A glutamate on one of the target's helices lay at the heart of this site, ringed by aromatic, aliphatic and basic side chains from a 116-residue nanobody. The target was an antibiotic biosynthesis monooxygenase from Actinomycetota, or possibly one domain of it.

Target sequence: MTAKDAYVAVIFTSVRTEHHQGEYAIWASRMDELVREQPGFMDHASVRDPLSRFGITVAYFADDASAAAWKQLAEHVEAQQLGREMFYSEYSVRMATVYRSYEFMAPK

Starting nanobody: EVQLVESGGGLVQPGRSLTLSCAASGFTVSTYFMGWYRQAPGKQRELVAAIIRSLLAYADSVKGRFTISRDNAKNSIYLQMNSLRPEDTALYYCAAISPKTSKKYWGQGTQVTVSS

Modelled complex:
Amino acid sequence: MTAKDAYVAVIFTSVRTEHHQGEYAIWASRMDELVREQPGFMDHASVRDPLSRFGITVAYFADDASAAAWKQLAEHVEAQQLGREMFYSEYSVRMATVYRSYEFMAPK
Amino acid sequence: EVQLVESGGGLVQPGRSLTLSCAASGFTVSTYFMGWYRQAPGKQRELVAAIIRSLLAYADSVKGRFTISRDNAKNSIYLQMNSLRPEDTALYYCAAISPKTSKKYWGQGTQVTVSS
């Protein structure tokens, strides 16, 4: 265990509406660009099941302040409102402290 | 009642620029999801650039080359297309989507042809 390993995971789950697939894709790509530019952003992973339209995105931030700044970013706030209007039928956000982690990578 | 009228298409050489315009009537462009779409022969129509409120977004294929903008006083949107490539050849459409009703409205399209 190394000192100061703690970081924040923002866990977003959602169900897409049946409409606006192309518009969603380009909008989601813009959000990806913005989050990568945020101070304290570490990484993210995202998947969406095409049949159920259920999706999960996990974004990792160095601390609570970095995650809060992302949540409060004006463009992100506007994007979330648009998501509620056009792109999602439901979603949830959970924030968690990651106090331990490890990784595996298969050879080659 | 809702109308979108595109203009500015034409024939240009690779590497050159064009500006497309879309004049809207029957609604206020600042309140709608506004986008430029294109359809090349034999391909599906694709969204290339969009603007709503303060949010701008672009397809990967046009990032850094195309810029969407809005003029609220003229109730219009524009697409500045720089560094044009033969692959950008398509019929370009302006479209508007009501966030409240999800109805989508289309212009008639303006042809952009990029060829030597």

Numbering runs sequentially along each chain and follows no antibody scheme, and that glutamate is Glu23. Nothing here was measured: the structures were predicted, and each effect on binding was a computed judgment of the modelled interface.

The first design combined F33L, I97T and S102G. In the binder, Phe33 of CDR1 and Ile97 of CDR3 had both rested against target Glu23 and Met86, while Ile97 also touched target His20 and Ser102 hydrogen-bonded to it. Owing to these substitutions, the predicted complex weakened, and the start remained the incumbent. No reliable pose emerged, and the blame could not be apportioned.

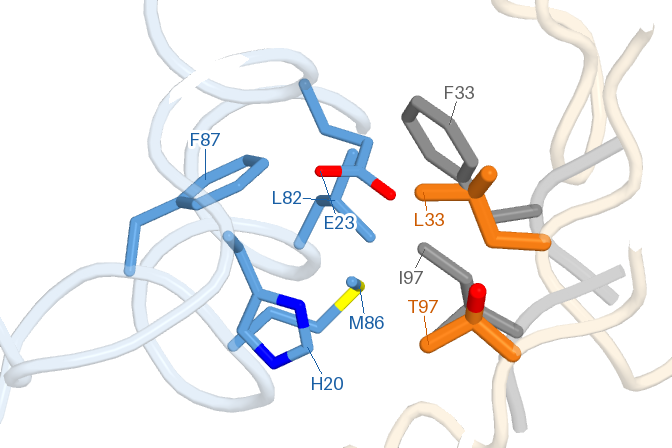
F33L and I97T, with old side chains in gray, new ones in orange, and target residues including His20, Glu23 and Met86 in blue. Here and below, any dashes link polar atoms that lie close in one sampled model; only those that persist from model to model count as bonds in the text.

Next came L55F, A57V and K100N. In CDR2, Leu55 had touched target Met31 and Glu75, and Ala57 target Ile26 and Arg30; Lys100 in CDR3 had no steady partner. The set amounted to a large downgrade in predicted binding. The nanobody could not be placed with confidence, so crowding in CDR2 was only a guess.

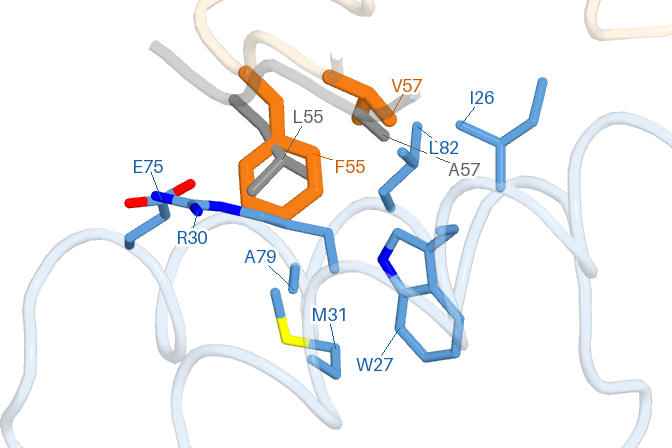
L55F and A57V near target Ile26, Arg30, Met31 and Glu75.

A single substitution, F33I, was then made at the ring lying against target Glu23 and Met86. The computed outcome was a steep decline, with no dependable pose. A β-branched side chain probably could not stand in for the flat ring, despite being hydrophobic too.

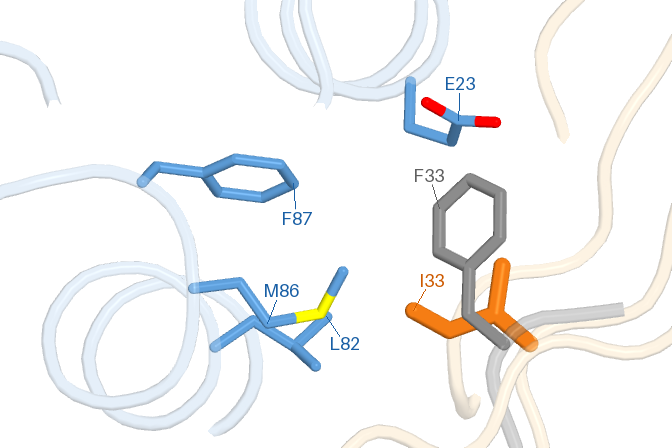
F33I beside target Glu23, Leu82, Met86 and Phe87.

Y58H replaced a CDR2 tyrosine that only grazed target Ile26. With it the modelled complex strengthened, and this design became the incumbent. Histidine made the same glancing contact, so the contacts did not explain the gain.

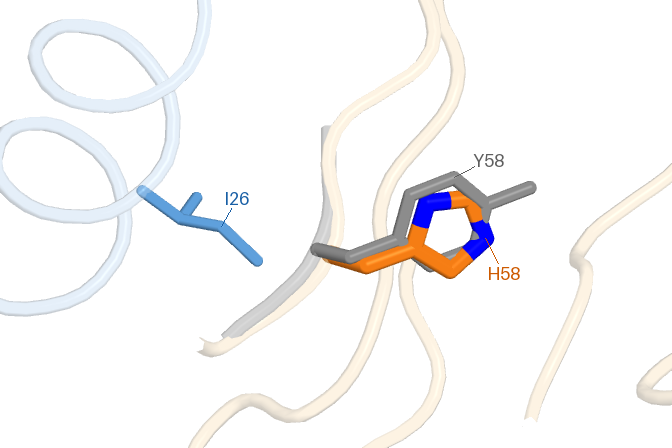
Y58H next to target Ile26.

S102G, now alone, removed the hydroxyl from the serine that hydrogen-bonded to target His20. It was a downgrade to predicted binding and left the pose uncertain. Either the missing bond or a floppier CDR3 could have been responsible.

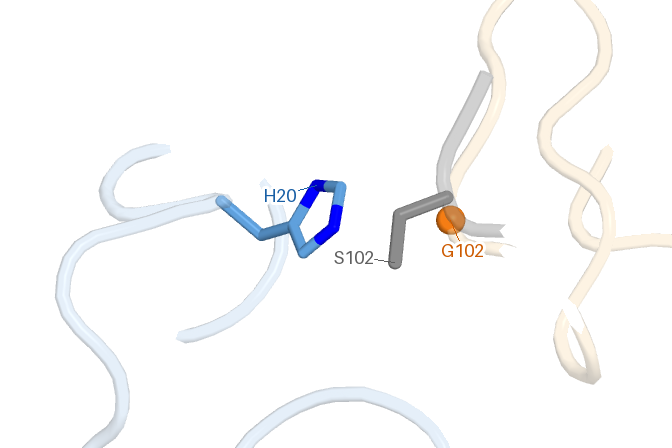
S102G with target His20.

The next change, A57M, lengthened the small side chain facing target Ile26 and Arg30. The result was a large predicted improvement, and it was carried forward. Methionine kept both neighbors and reached target Trp27, although binder Leu55 lost its contact with that tryptophan and binder Leu56 its backbone hydrogen bond to Arg30. A flexible, unbranched chain presumably filled space that alanine had left empty.

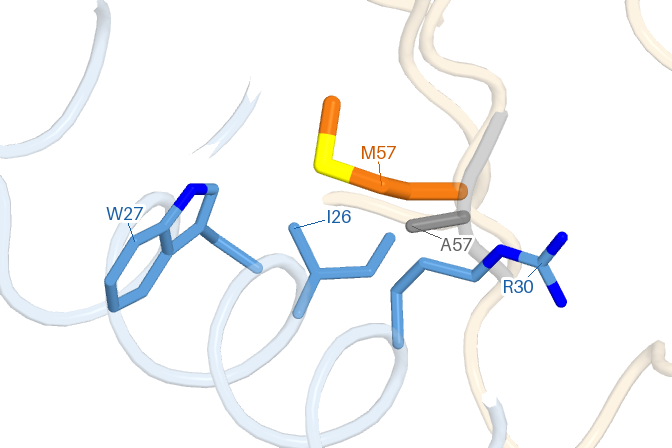
A57M among target Ile26, Trp27 and Arg30.

H58Y restored tyrosine where histidine brushed target Ile26. The predicted complex held about as before, so the incumbent kept His58. Tyrosine made equally little contact, and histidine's earlier advantage apparently depended on the surrounding sequence.

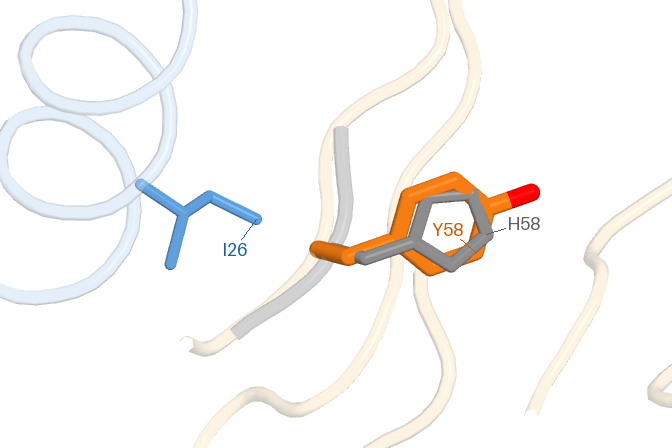
H58Y next to target Ile26.

I52V trimmed a CDR2 residue that leaned on target Leu82. It counted as neutral for predicted binding and was not adopted. Valine still reached the leucine, suggesting that the extra carbon was dispensable.

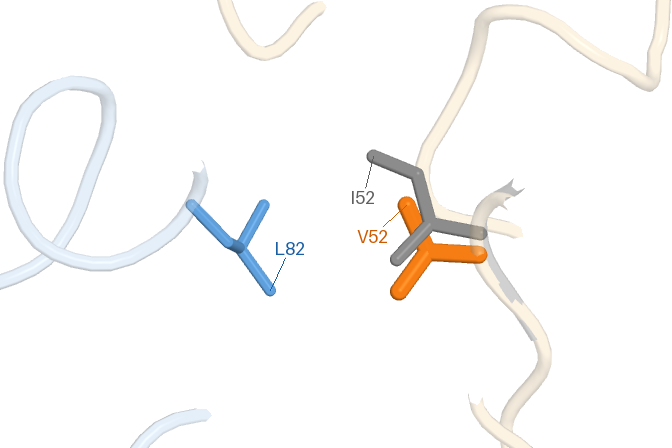
I52V beside target Leu82.

Three substitutions followed together: R53K, A59Y and K104S. In the incumbent, Arg53 formed salt bridges with target Glu78 and Glu85, Ala59 skimmed target Ile26, and Lys104 paired with target Glu23. Predicted binding declined sharply. Lys53 lay against Glu78 and hydrogen-bonded to target Gln81, Tyr59 hardly engaged Ile26, and Ser104 had no stable partner, though binder Pro99 picked up target Leu82. Losing salt bridges at two places at once was a plausible cause, but the bulkier Tyr59 could not be excluded.

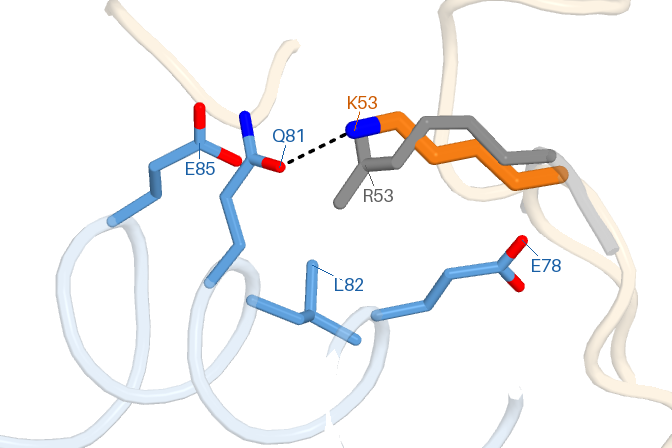
R53K with target Glu78, Gln81, Leu82 and Glu85.

P99W put an indole in CDR3 where proline had sat against target Glu85 and Met86. Owing to this, the modelled complex weakened greatly. Tryptophan lay on target Leu82 and Met86, and three binder contacts disappeared: Arg53 with target Glu85, Leu55 with target Ala79, and Ser102 with target His20. The big ring seemed to have nudged the wider interface out of register.

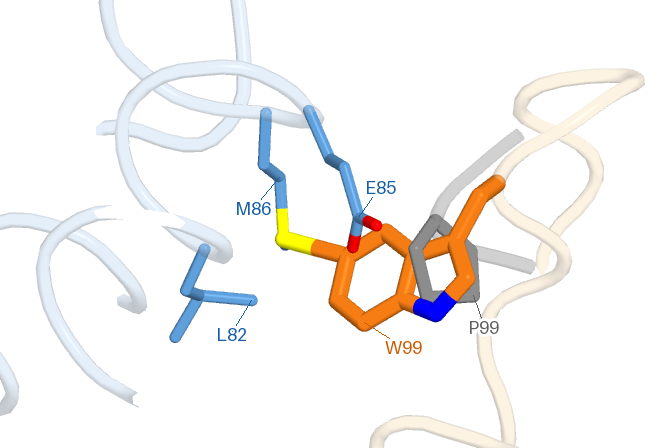
P99W near target Leu82, Glu85 and Met86.

R53K by itself exchanged the arginine bridging target Glu78 and Glu85 for another cation. This was a neutral substitution in the prediction, and the incumbent stood. Lysine still touched Glu78 but made neither salt bridge, so a positive charge near these acids may have been enough.

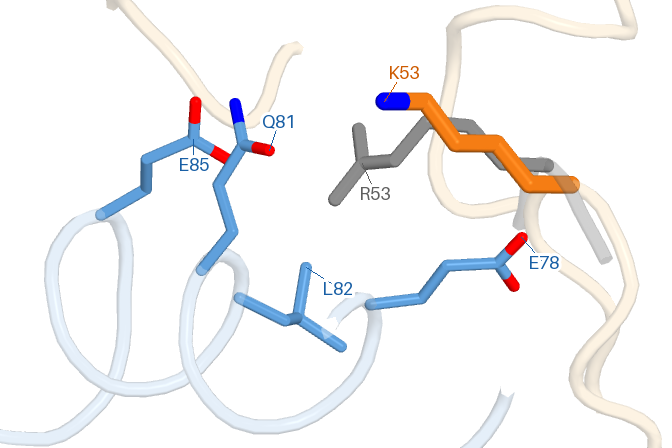
R53K among target Glu78, Gln81, Leu82 and Glu85.

The binder then received I52V, H58Y and K104Y, at residues that respectively touched target Leu82, grazed target Ile26 and formed a salt bridge with target Glu23. Expected binding was essentially unchanged, and none was kept. The first two positions held their contacts, while Tyr104 packed against and hydrogen-bonded to both target His20 and Glu23; binder Pro99 lost target Met86. Tyrosine's new interactions may have made up for the missing charge.

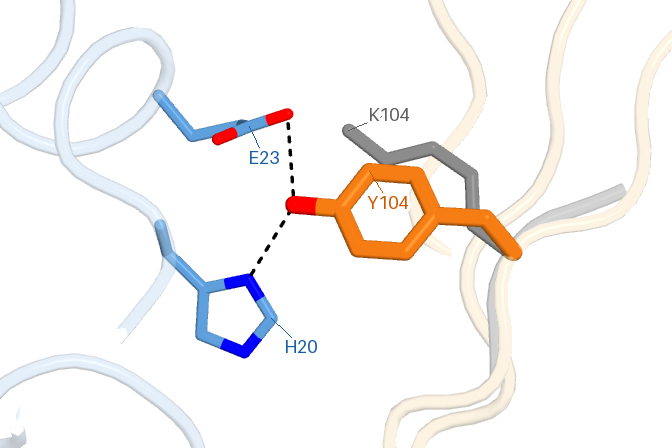
K104Y with target His20 and Glu23.

A50L, R53D and A59W altered two alanines at the fringe of target Ile26 and the arginine paired with target Glu78 and Glu85. Together they left the predicted complex far weaker, without a trustworthy pose. Aspartate could have been repelled by the glutamates, or the two enlarged side chains could have lacked room.

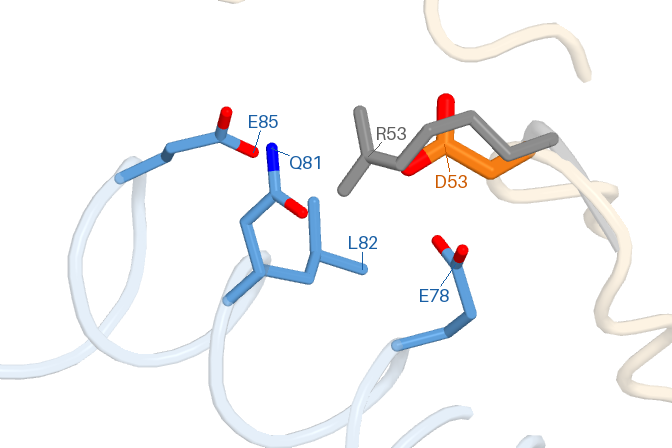
R53D, with the variant laid onto the earlier design's pose, near target Glu78, Gln81 and Glu85.

P99G removed the ring that met target Glu85 and Met86. This was a downgrade to computed binding. Glycine scarcely reached either residue, and binder Ser102 traded its hydrogen bond to target His20 for contact with target His19. Lost packing and a looser loop were both likely contributors.

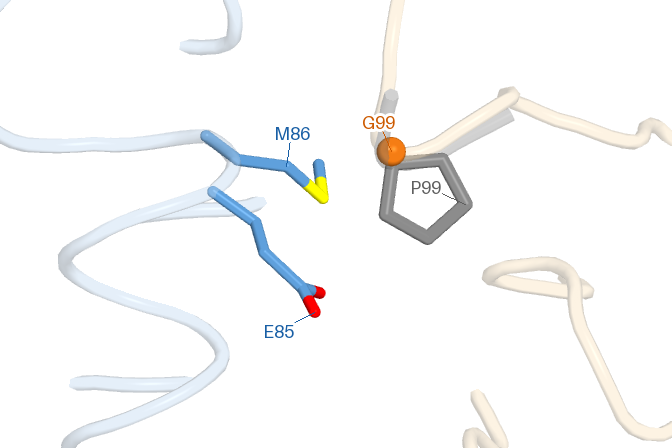
P99G beside target Glu85 and Met86.

Another substitution, S54I, enlarged a CDR2 serine that only just reached target Glu78 in the incumbent. The predicted outcome was no real change, and serine stayed. Isoleucine spread over target Ala74, Glu75 and Glu78, but a hydrocarbon on such an acidic surface probably had little to gain.

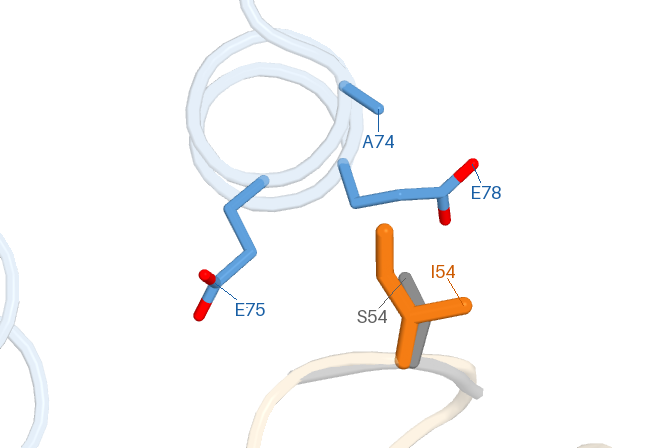
S54I near target Ala74, Glu75 and Glu78.

F33N placed a small amide where the incumbent's ring nestled among target Glu23, Leu82 and Met86. As a result the modelled complex weakened severely, and no convincing pose was found. As with isoleucine, the likely trouble was the loss of a broad aromatic face.

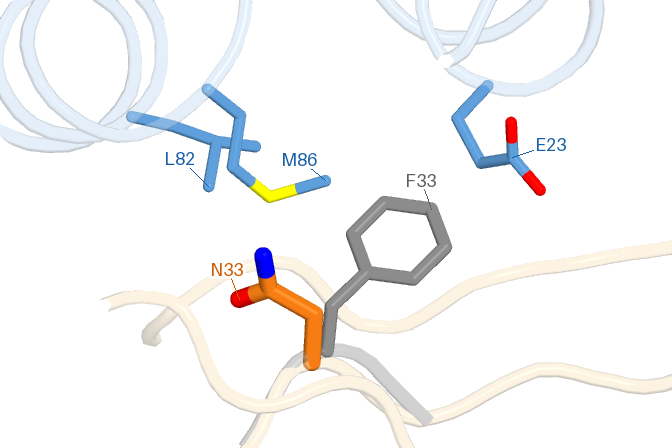
F33N, with the variant overlaid on the earlier design's pose, beside target Glu23, Leu82 and Met86.

L55Y replaced the leucine then lying against target Glu75 and Ala79. It proved a major downgrade to predicted binding, with no settled placement. A rigid, polar-tipped ring may not have fitted against the helix, which would agree with the earlier design containing L55F.

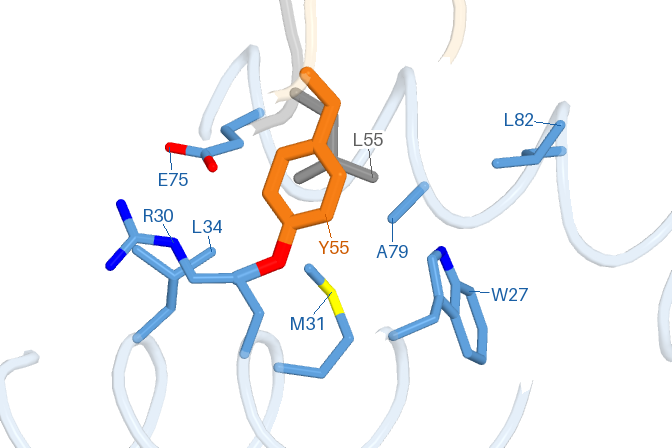
L55Y among target residues including Trp27, Met31, Glu75 and Ala79.

I52V, H58Y and P99I were made together, where the old residues touched target Leu82, brushed target Ile26, and rested on target Glu85 and Met86, respectively. The outcome was a predicted improvement, and all three were kept. Each position retained its partners, while binder Leu55 gained target Glu78 and Leu82, perhaps reflecting a snugger seating of CDR2. The first two substitutions had been neutral singly, but P99I was never tried alone, so the gain belonged to the combination.

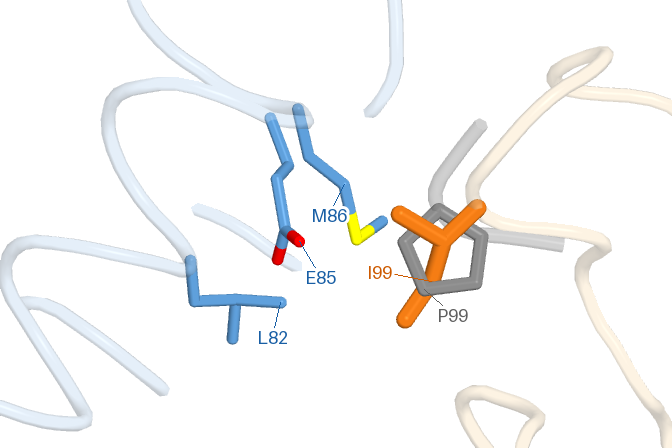
P99I with target Leu82, Glu85 and Met86.

That design was the best overall, with a confidently modelled interface and predicted binding far better than the start's. Since position 58 had returned to tyrosine, it differed only by I52V, A57M and P99I.

Final nanobody: EVQLVESGGGLVQPGRSLTLSCAASGFTVSTYFMGWYRQAPGKQRELVAAIVRSLLMYADSVKGRFTISRDNAKNSIYLQMNSLRPEDTALYYCAAISIKTSKKYWGQGTQVTVSS

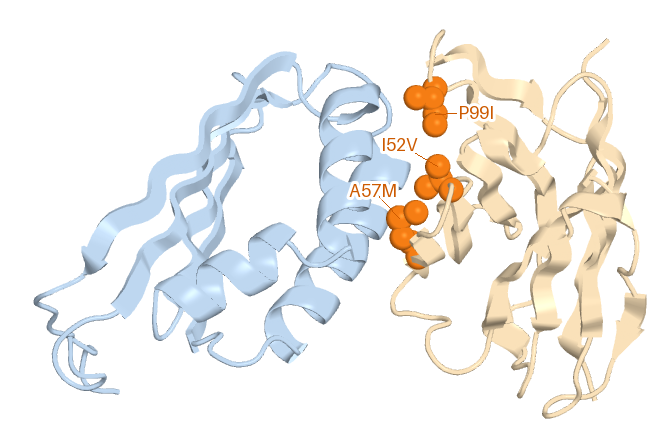
The whole final complex, with the target in pale blue, the binder in pale orange, and the side chains changed by I52V, A57M and P99I as orange spheres.

Against this target, the predictions favored well-fitted hydrophobic side chains. The clearest gain came from binder Met57, reaching across target Ile26, Trp27 and Arg30. Around target Leu82 and Met86, the preferred binder had an aromatic Phe33, leucine at 55, valine or isoleucine at 52, and a medium-sized nonpolar residue such as isoleucine or proline at 99.

Among the polar contacts, the predictions favored Ser102 for target His20 and a residue at 104 able to engage target Glu23, either lysine or, in one combination, tyrosine. Arginine and lysine both served at 53, near target Glu78 and Glu85. Binder Tyr37, Leu47 and Ile97 also surrounded Glu23, and binder Lys63 paired with target Glu33, but none was varied alone. The things to avoid were losing the ring at 33, an aromatic at 55, tryptophan or glycine at 99, and glycine at 102. More tentatively, since they appeared only in combinations, the predictions also disfavored an acid at 53, serine at 104 and bulk at 50 or 59.